Designing a minibinder against a Pullulanibacillus universal stress protein

A phenylalanine in a loop of the target offers an aromatic surface to a binder, alongside a helix bearing both greasy and acidic side chains. The target is a universal stress protein from Pullulanibacillus, or possibly one domain of it.

Target sequence: MSPLATKILVAYDGSEMSEHALKKAETIARLNEAIELEILSVNKKEIHPRFFPESVYIDYTELNETIKNEVLNQLDEVKKTISLPNKVTTLLLEGDPGEEIVRYAKEKEFDLIILGNRGLNKLQEVFLGSVSHYVAQHATCPVLIVK

Starting binder sequence: HHHHHMSPSDQRLAEILRRMIRFVQKILIKLLARYYFIERAAESADDDDDDDDDDDDEEEELERELAMLEPMIEMMVKILEVLQNELRFVENQQ

Co-folded model of the target and the binder:
């Protein structure tokens, strides 16, 4: 009869929309201390700026490491702002954001995925970002898209 | 072997160029990392300026920082190109 523990995965990229998603997740987690919250960021594996001349070289491994450290610092700072008795963890993965969110949520048996919606495009259509669309389409657990 | 064609003065110049290149590369990497980090947040920013949200000031600050970073990045890329081409020239002289 006791309720099952709920594990919530929140996709976070520092955007205003992902901040809204995180706040909603905190509100839900506050309802029950047994709820576990994990804040997930996903970096794309590599960035290749196309505007570089062929004669210019930089260490792309070092660039990606620097970006990784910036995101890890952002996750650490975000975690410090969360005032909950719940178990709250952060994680950074590398890969395609939509695919990694779905894979990780299934692998670790998350009960709920929370992520933000991207804003309207200039054509004035309601537009669901590519990550949110992919996750909504492929996730095997409920998905809450926060506007 | 080709590596031993350099005069002592050319060897010193190449060493200076490598140090300058590394210095500029480190600056450029930090600028690019900062640019990428900000761009993620700015892409998601809401354009609605309706009144009662202090987040508008944060979005404008981020876009201003991106606008400052772009010419700095372009300048560092140009400097790096010159330095790397000069090093290639010095190392390939006979």

All structures and binding effects here are model predictions, not experimental findings.

The 94-residue binder starts with its first helix against the target's E62–Q74 stretch and its second against the target's F52–Y57 loop. Each round makes one binder substitution in the reference, the best design so far.

Round 1. Is F37V predicted to bind less well than the starting design? Result: No, better binding is predicted, and it becomes the reference. In the first helix, F37 lies against target E70, V71 and Q74, which valine only grazes. Binder R40 gains a hydrogen bond to target N43, though contacts from binder L28 and R88 lapse. A smaller side chain may let the helix settle more comfortably.

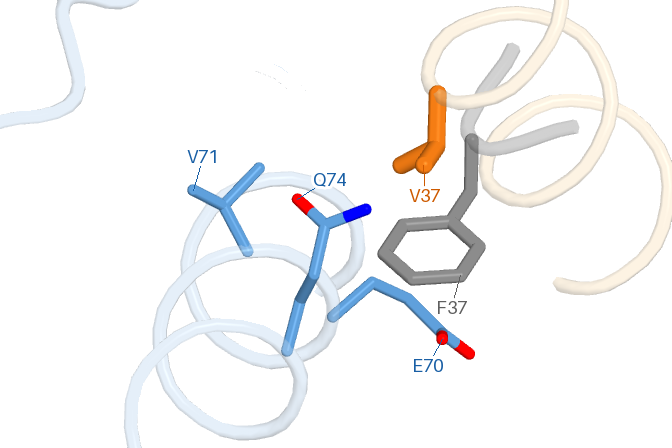
F37V beside target E70, V71 and Q74, with the old side chain gray, the new one orange and target residues blue. The close-ups each come from a single predicted structure, whose polar contacts are dashed; the text follows the consensus of the predictions, so the two can differ.

Round 2. How would I73L change the interaction? Result: It likely wouldn't, so the reference stands. This second-helix position brushes target R50 as isoleucine and F51 as leucine, apparently too lightly for the shape to matter.

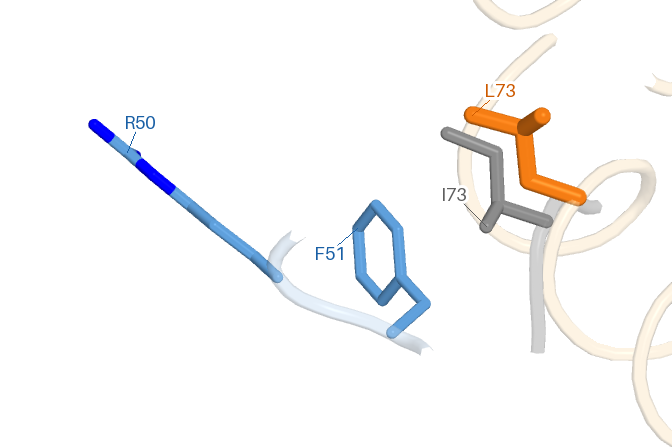
I73L with target R50 and F51.

Round 3. In which direction does I29Y move predicted binding? Result: Upward, and it joins F37V in the reference. Tyrosine keeps this first-helix position's contacts with target E62, L63 and T66, extends to I58 and D59, and hydrogen-bonds to the D59 backbone. Binder Y36 gains a hydrogen bond to target N43, while binder Q25 loses its bond to the target's Y57 backbone. A long ring with a polar tip seems well suited to this partly greasy, partly polar patch.

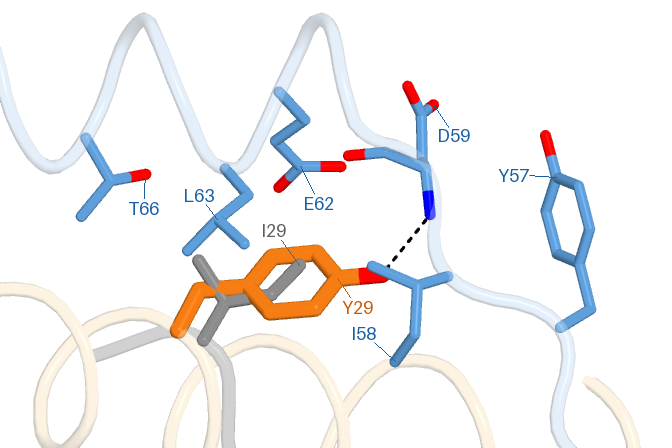
I29Y with target Y57, I58, D59, E62, L63 and T66.

Round 4. Should Q25K be expected to bind less well than the reference? Result: Yes, weaker binding is predicted, and it is dropped. Both side chains merely skim target Y57 from the first helix. Nearby, binder Y29 loses contact with target D59, so the harm may be indirect.

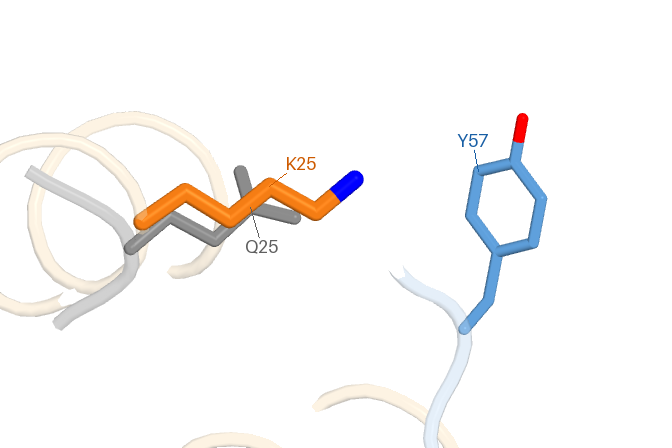
Q25K next to target Y57.

Round 5. What would E39D do to the interaction? Result: Probably nothing, in the model, and the reference stays. Neither acid makes a lasting target contact from this first-helix position, and the charge is preserved.

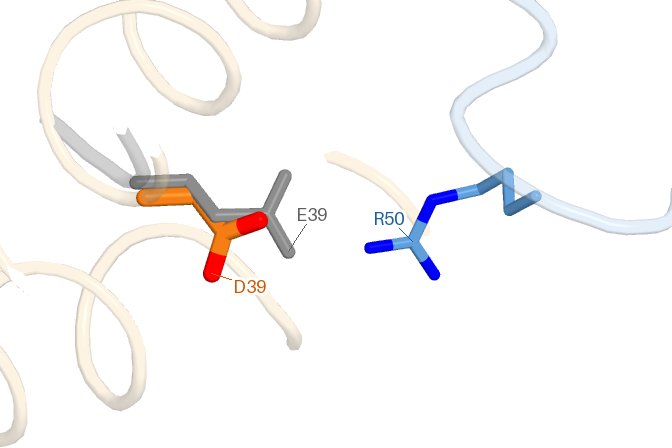
E39D with target R50.

Round 6. Which way does L32D shift predicted binding? Result: Sharply downward, and it is discarded. L32, in the first helix, nestles against target F52 and L63. With aspartate, the model cannot place the binder reliably, so new contacts cannot be read. The likely cost is stripping water from a charge among hydrophobic side chains.

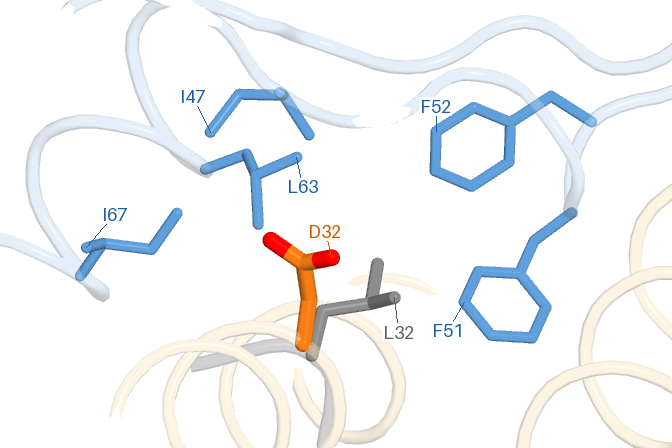
L32D laid onto the earlier design's pose, with target I47, F51, F52, L63 and I67.

Round 7. Is weaker binding predicted for Y35W? Result: No, comparable binding is expected, leaving the reference unchanged. Y35, in the first helix, has no persistent partner, whereas tryptophan reaches target F51. Binder E81 meanwhile slips off target P53, and the added aromatic contact brings no net benefit.

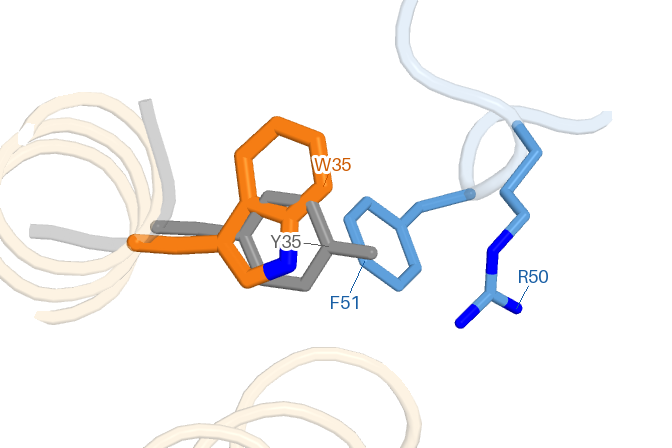
Y35W with target R50 and F51.

Round 8. How would R40W alter the interaction? Result: It is predicted to weaken it, and arginine stays. From the first helix, R40 rests on target D13 and V71 and hydrogen-bonds to N43 and Q74. Tryptophan leans on N43, K44 and I67 without those bonds, and binder Y36 trades target N43 for the H48 backbone. Bulk seems a poor replacement for arginine's flexible reach and several hydrogen-bond donors.

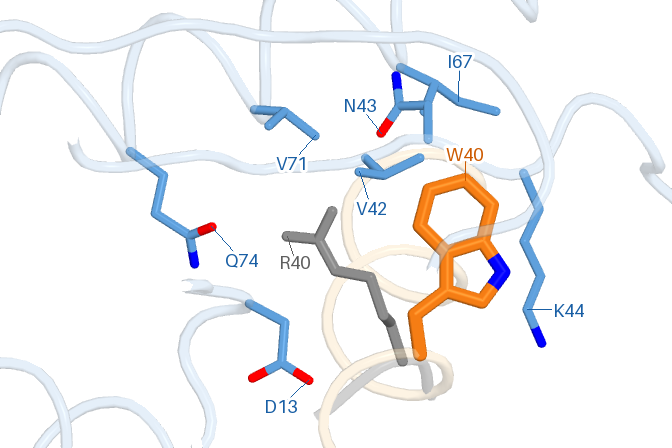
R40W among target D13, N43, K44, I67, V71 and Q74.

Round 9. In which direction, if any, does E43A move binding? Result: No directional change is predicted, and the reference holds. Binder E43, in the first helix, forms a salt bridge with target K44 and a backbone hydrogen bond to R118, and alanine keeps neither. These links may be worth little because water competes for the same groups.

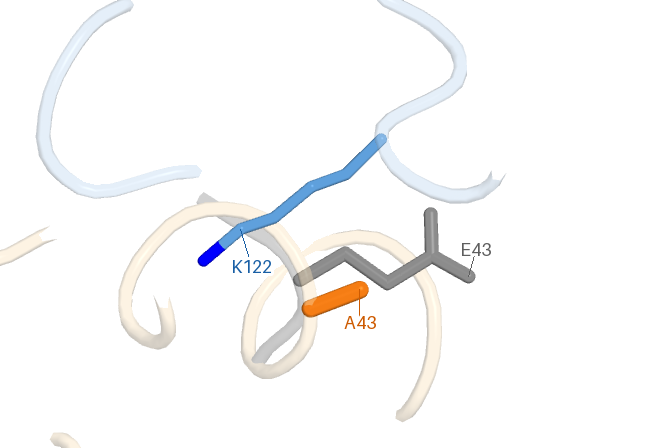
E43A with target K122, the old binder laid onto the new pose.

Round 10. Is L32A expected to bind less well than the reference? Result: No, similar binding is expected, and leucine is retained. Alanine hardly reaches target F52 and L63, but binder L28 now meets F52, perhaps compensating. Set beside L32D, this suggests that the position tolerates lost bulk far better than a negative charge.

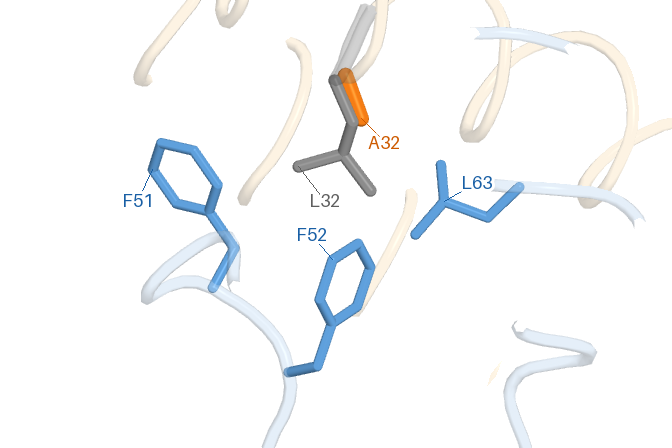
L32A with target F51, F52 and L63.

Round 11. How would I73V affect the interaction? Result: The prediction is essentially unchanged, as is the reference. I73 has no stable contact in the current reference. Valine touches target R50, while binder E81 loses target P53. Like I73L, this suggests a permissive edge of the interface.

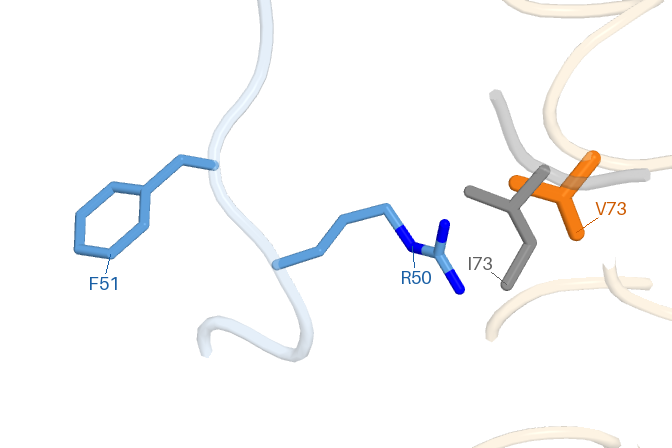
I73V near target R50 and F51.

Round 12. Which way does predicted binding go with L80Y? Result: Downward, so it is set aside. Both residues press on target V56 from the second helix. Despite a new salt bridge from binder R34 to target E70, the first helix loses contacts with target F52, E70 and N43. The larger ring may nudge the whole binder out of position.

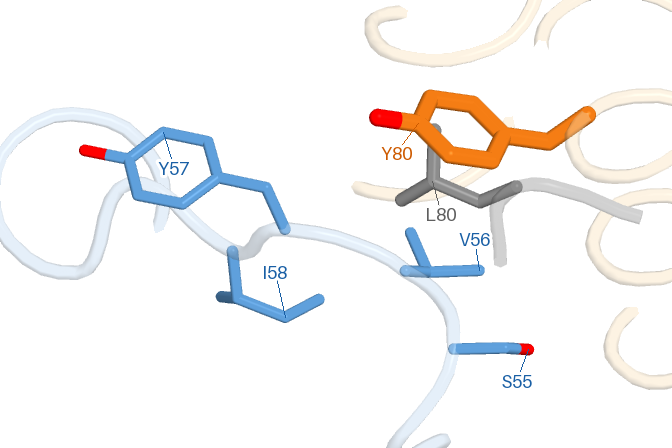
L80Y with target S55, V56, Y57 and I58.

Round 13. Would Y29H be expected to bind less well? Result: Yes, much weaker binding is predicted, and tyrosine stays. Histidine still meets target E62, L63 and T66 but gives up I58 and D59, including the backbone hydrogen bond. It is aromatic, yet probably too short and polar to do tyrosine's job.

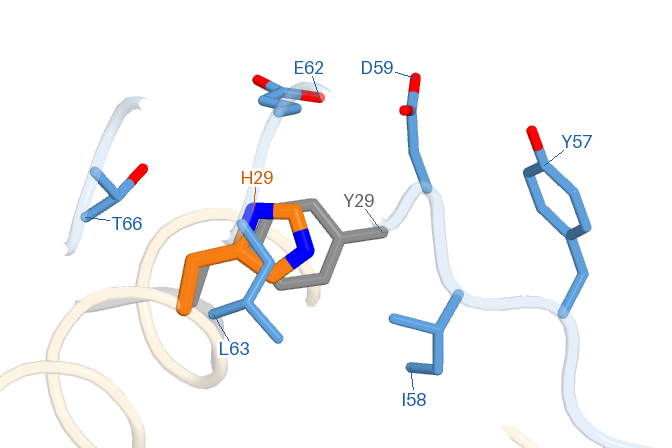
Y29H with target Y57, I58, D59, E62, L63 and T66.

Round 14. What would D46N do to the interaction? Result: It likely wouldn't change it, and the reference carries on. D46, in a binder loop, makes only glancing contact with target R118, and asparagine has no regular partner. The charge here appears dispensable.

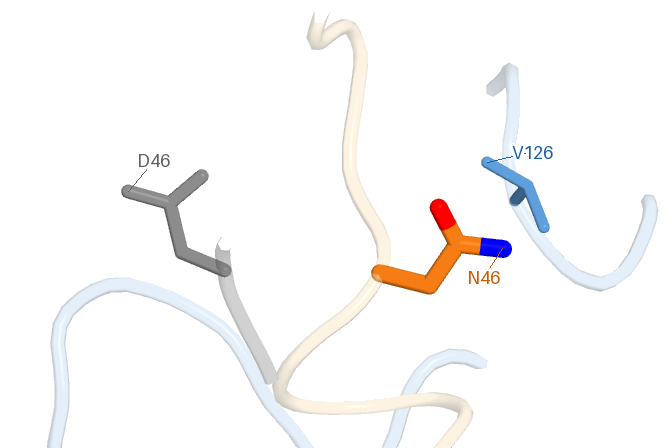
D46N with target V126, the old binder laid onto the new pose.

Round 15. In which direction does E58Y take binding? Result: Neither, by prediction, so it is not adopted. Binder E58, in the second helix, hydrogen-bonds to the backbone of target E16 but sits near that residue's like charge. Tyrosine removes the repulsion, lies against S15 and E16 and bonds to the G14 backbone, while binder A41 loses target S15. Gains and losses may cancel.

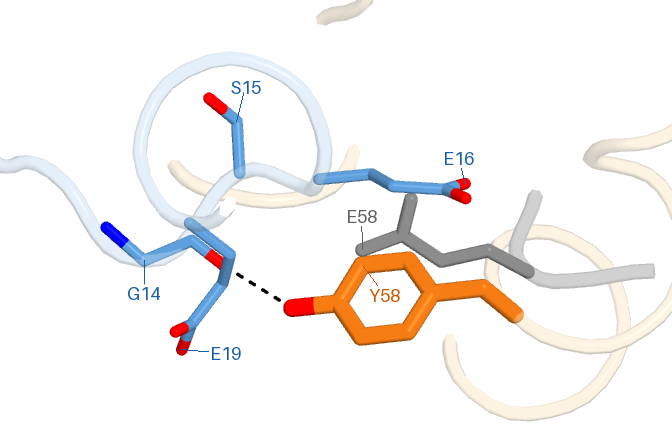
E58Y with target G14, S15, E16 and E19, the old binder laid onto the new pose.

Round 16. Is L28K predicted to bind less well? Result: Yes, far weaker binding is expected, and it is rejected. From the first helix, leucine only brushes target I58, and lysine V56 and Y57. Yet binder Y29 loses target I58 and D59, and binder V77 loses target F52, as new contacts form with target R50, F51 and P53. A charge beside this largely hydrophobic loop may rearrange how it meets the binder.

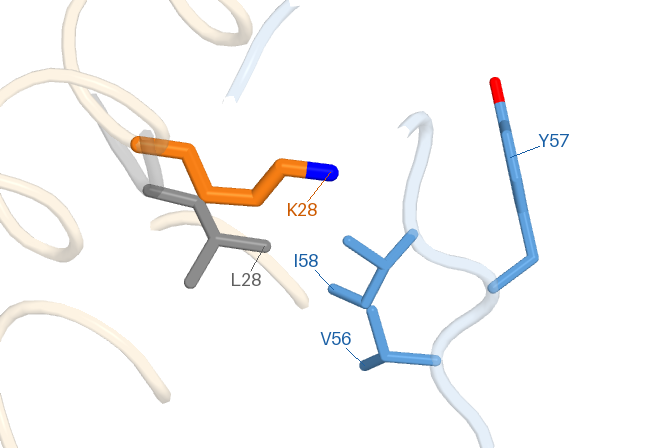
L28K beside target V56, Y57 and I58.

Round 17. How would V37K change the interaction? Result: It is predicted to weaken it greatly, so valine remains. V37 rests on target E70 in the current reference, whereas lysine forms no salt bridge with that acid and just grazes Q74. Binder Y36 loses target N43, and binder R40 loses D13. With valine also beating phenylalanine, the position seems to suit a compact, nonpolar side chain.

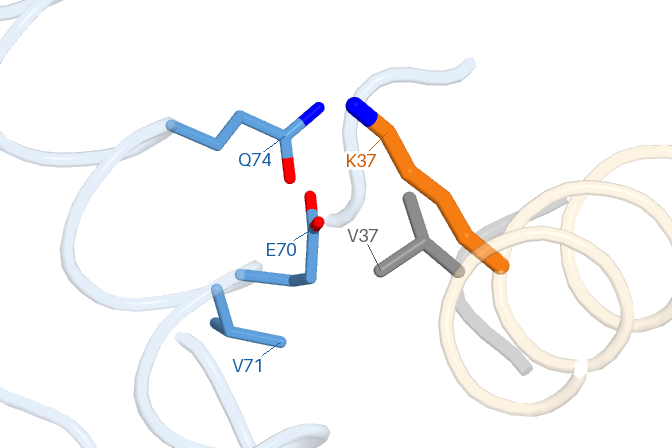
V37K with target E70, V71 and Q74.

The best design overall is I29Y/F37V. It has a confidently modelled interface and is predicted to bind far better than the start.

Final binder sequence: HHHHHMSPSDQRLAEILRRMIRFVQKILYKLLARYYVIERAAESADDDDDDDDDDDDEEEELERELAMLEPMIEMMVKILEVLQNELRFVENQQ

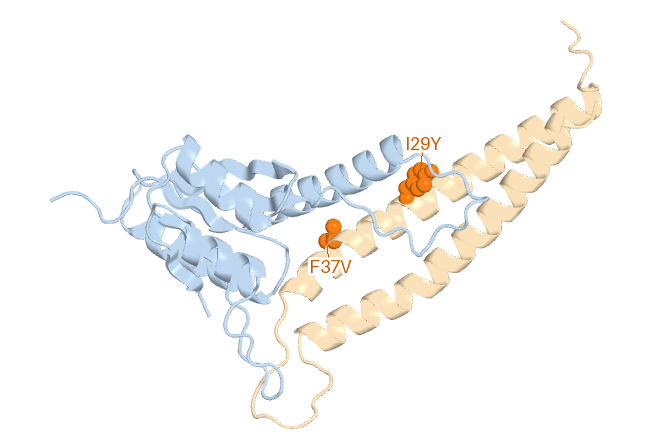
The final complex, with the target pale blue, the binder pale orange and the side chains that differ from the start as orange spheres.

The predictions favor a binder anchored by its first helix: tyrosine at 29 to span target I58 to T66 and bond to the D59 backbone, a compact valine at 37 against target E70, and arginine at 40 to bond with target N43 and Q74. Position 32, facing target F52 and L63, suits a nonpolar residue, either leucine or alanine. In the second helix, leucine is preferred to tyrosine at 80, against target V56. Binder Y36, V77, E81 and Q84 also line the modelled interface, but their importance is untested.

The predictions most strongly disfavor aspartate at 32, lysine at 28 or 37, and histidine at 29, and they also count against lysine at 25 and tryptophan at 40. Binder positions 35, 39, 43, 46, 58 and 73 tolerate the substitutions tried, with no predicted gain even where a contact is added.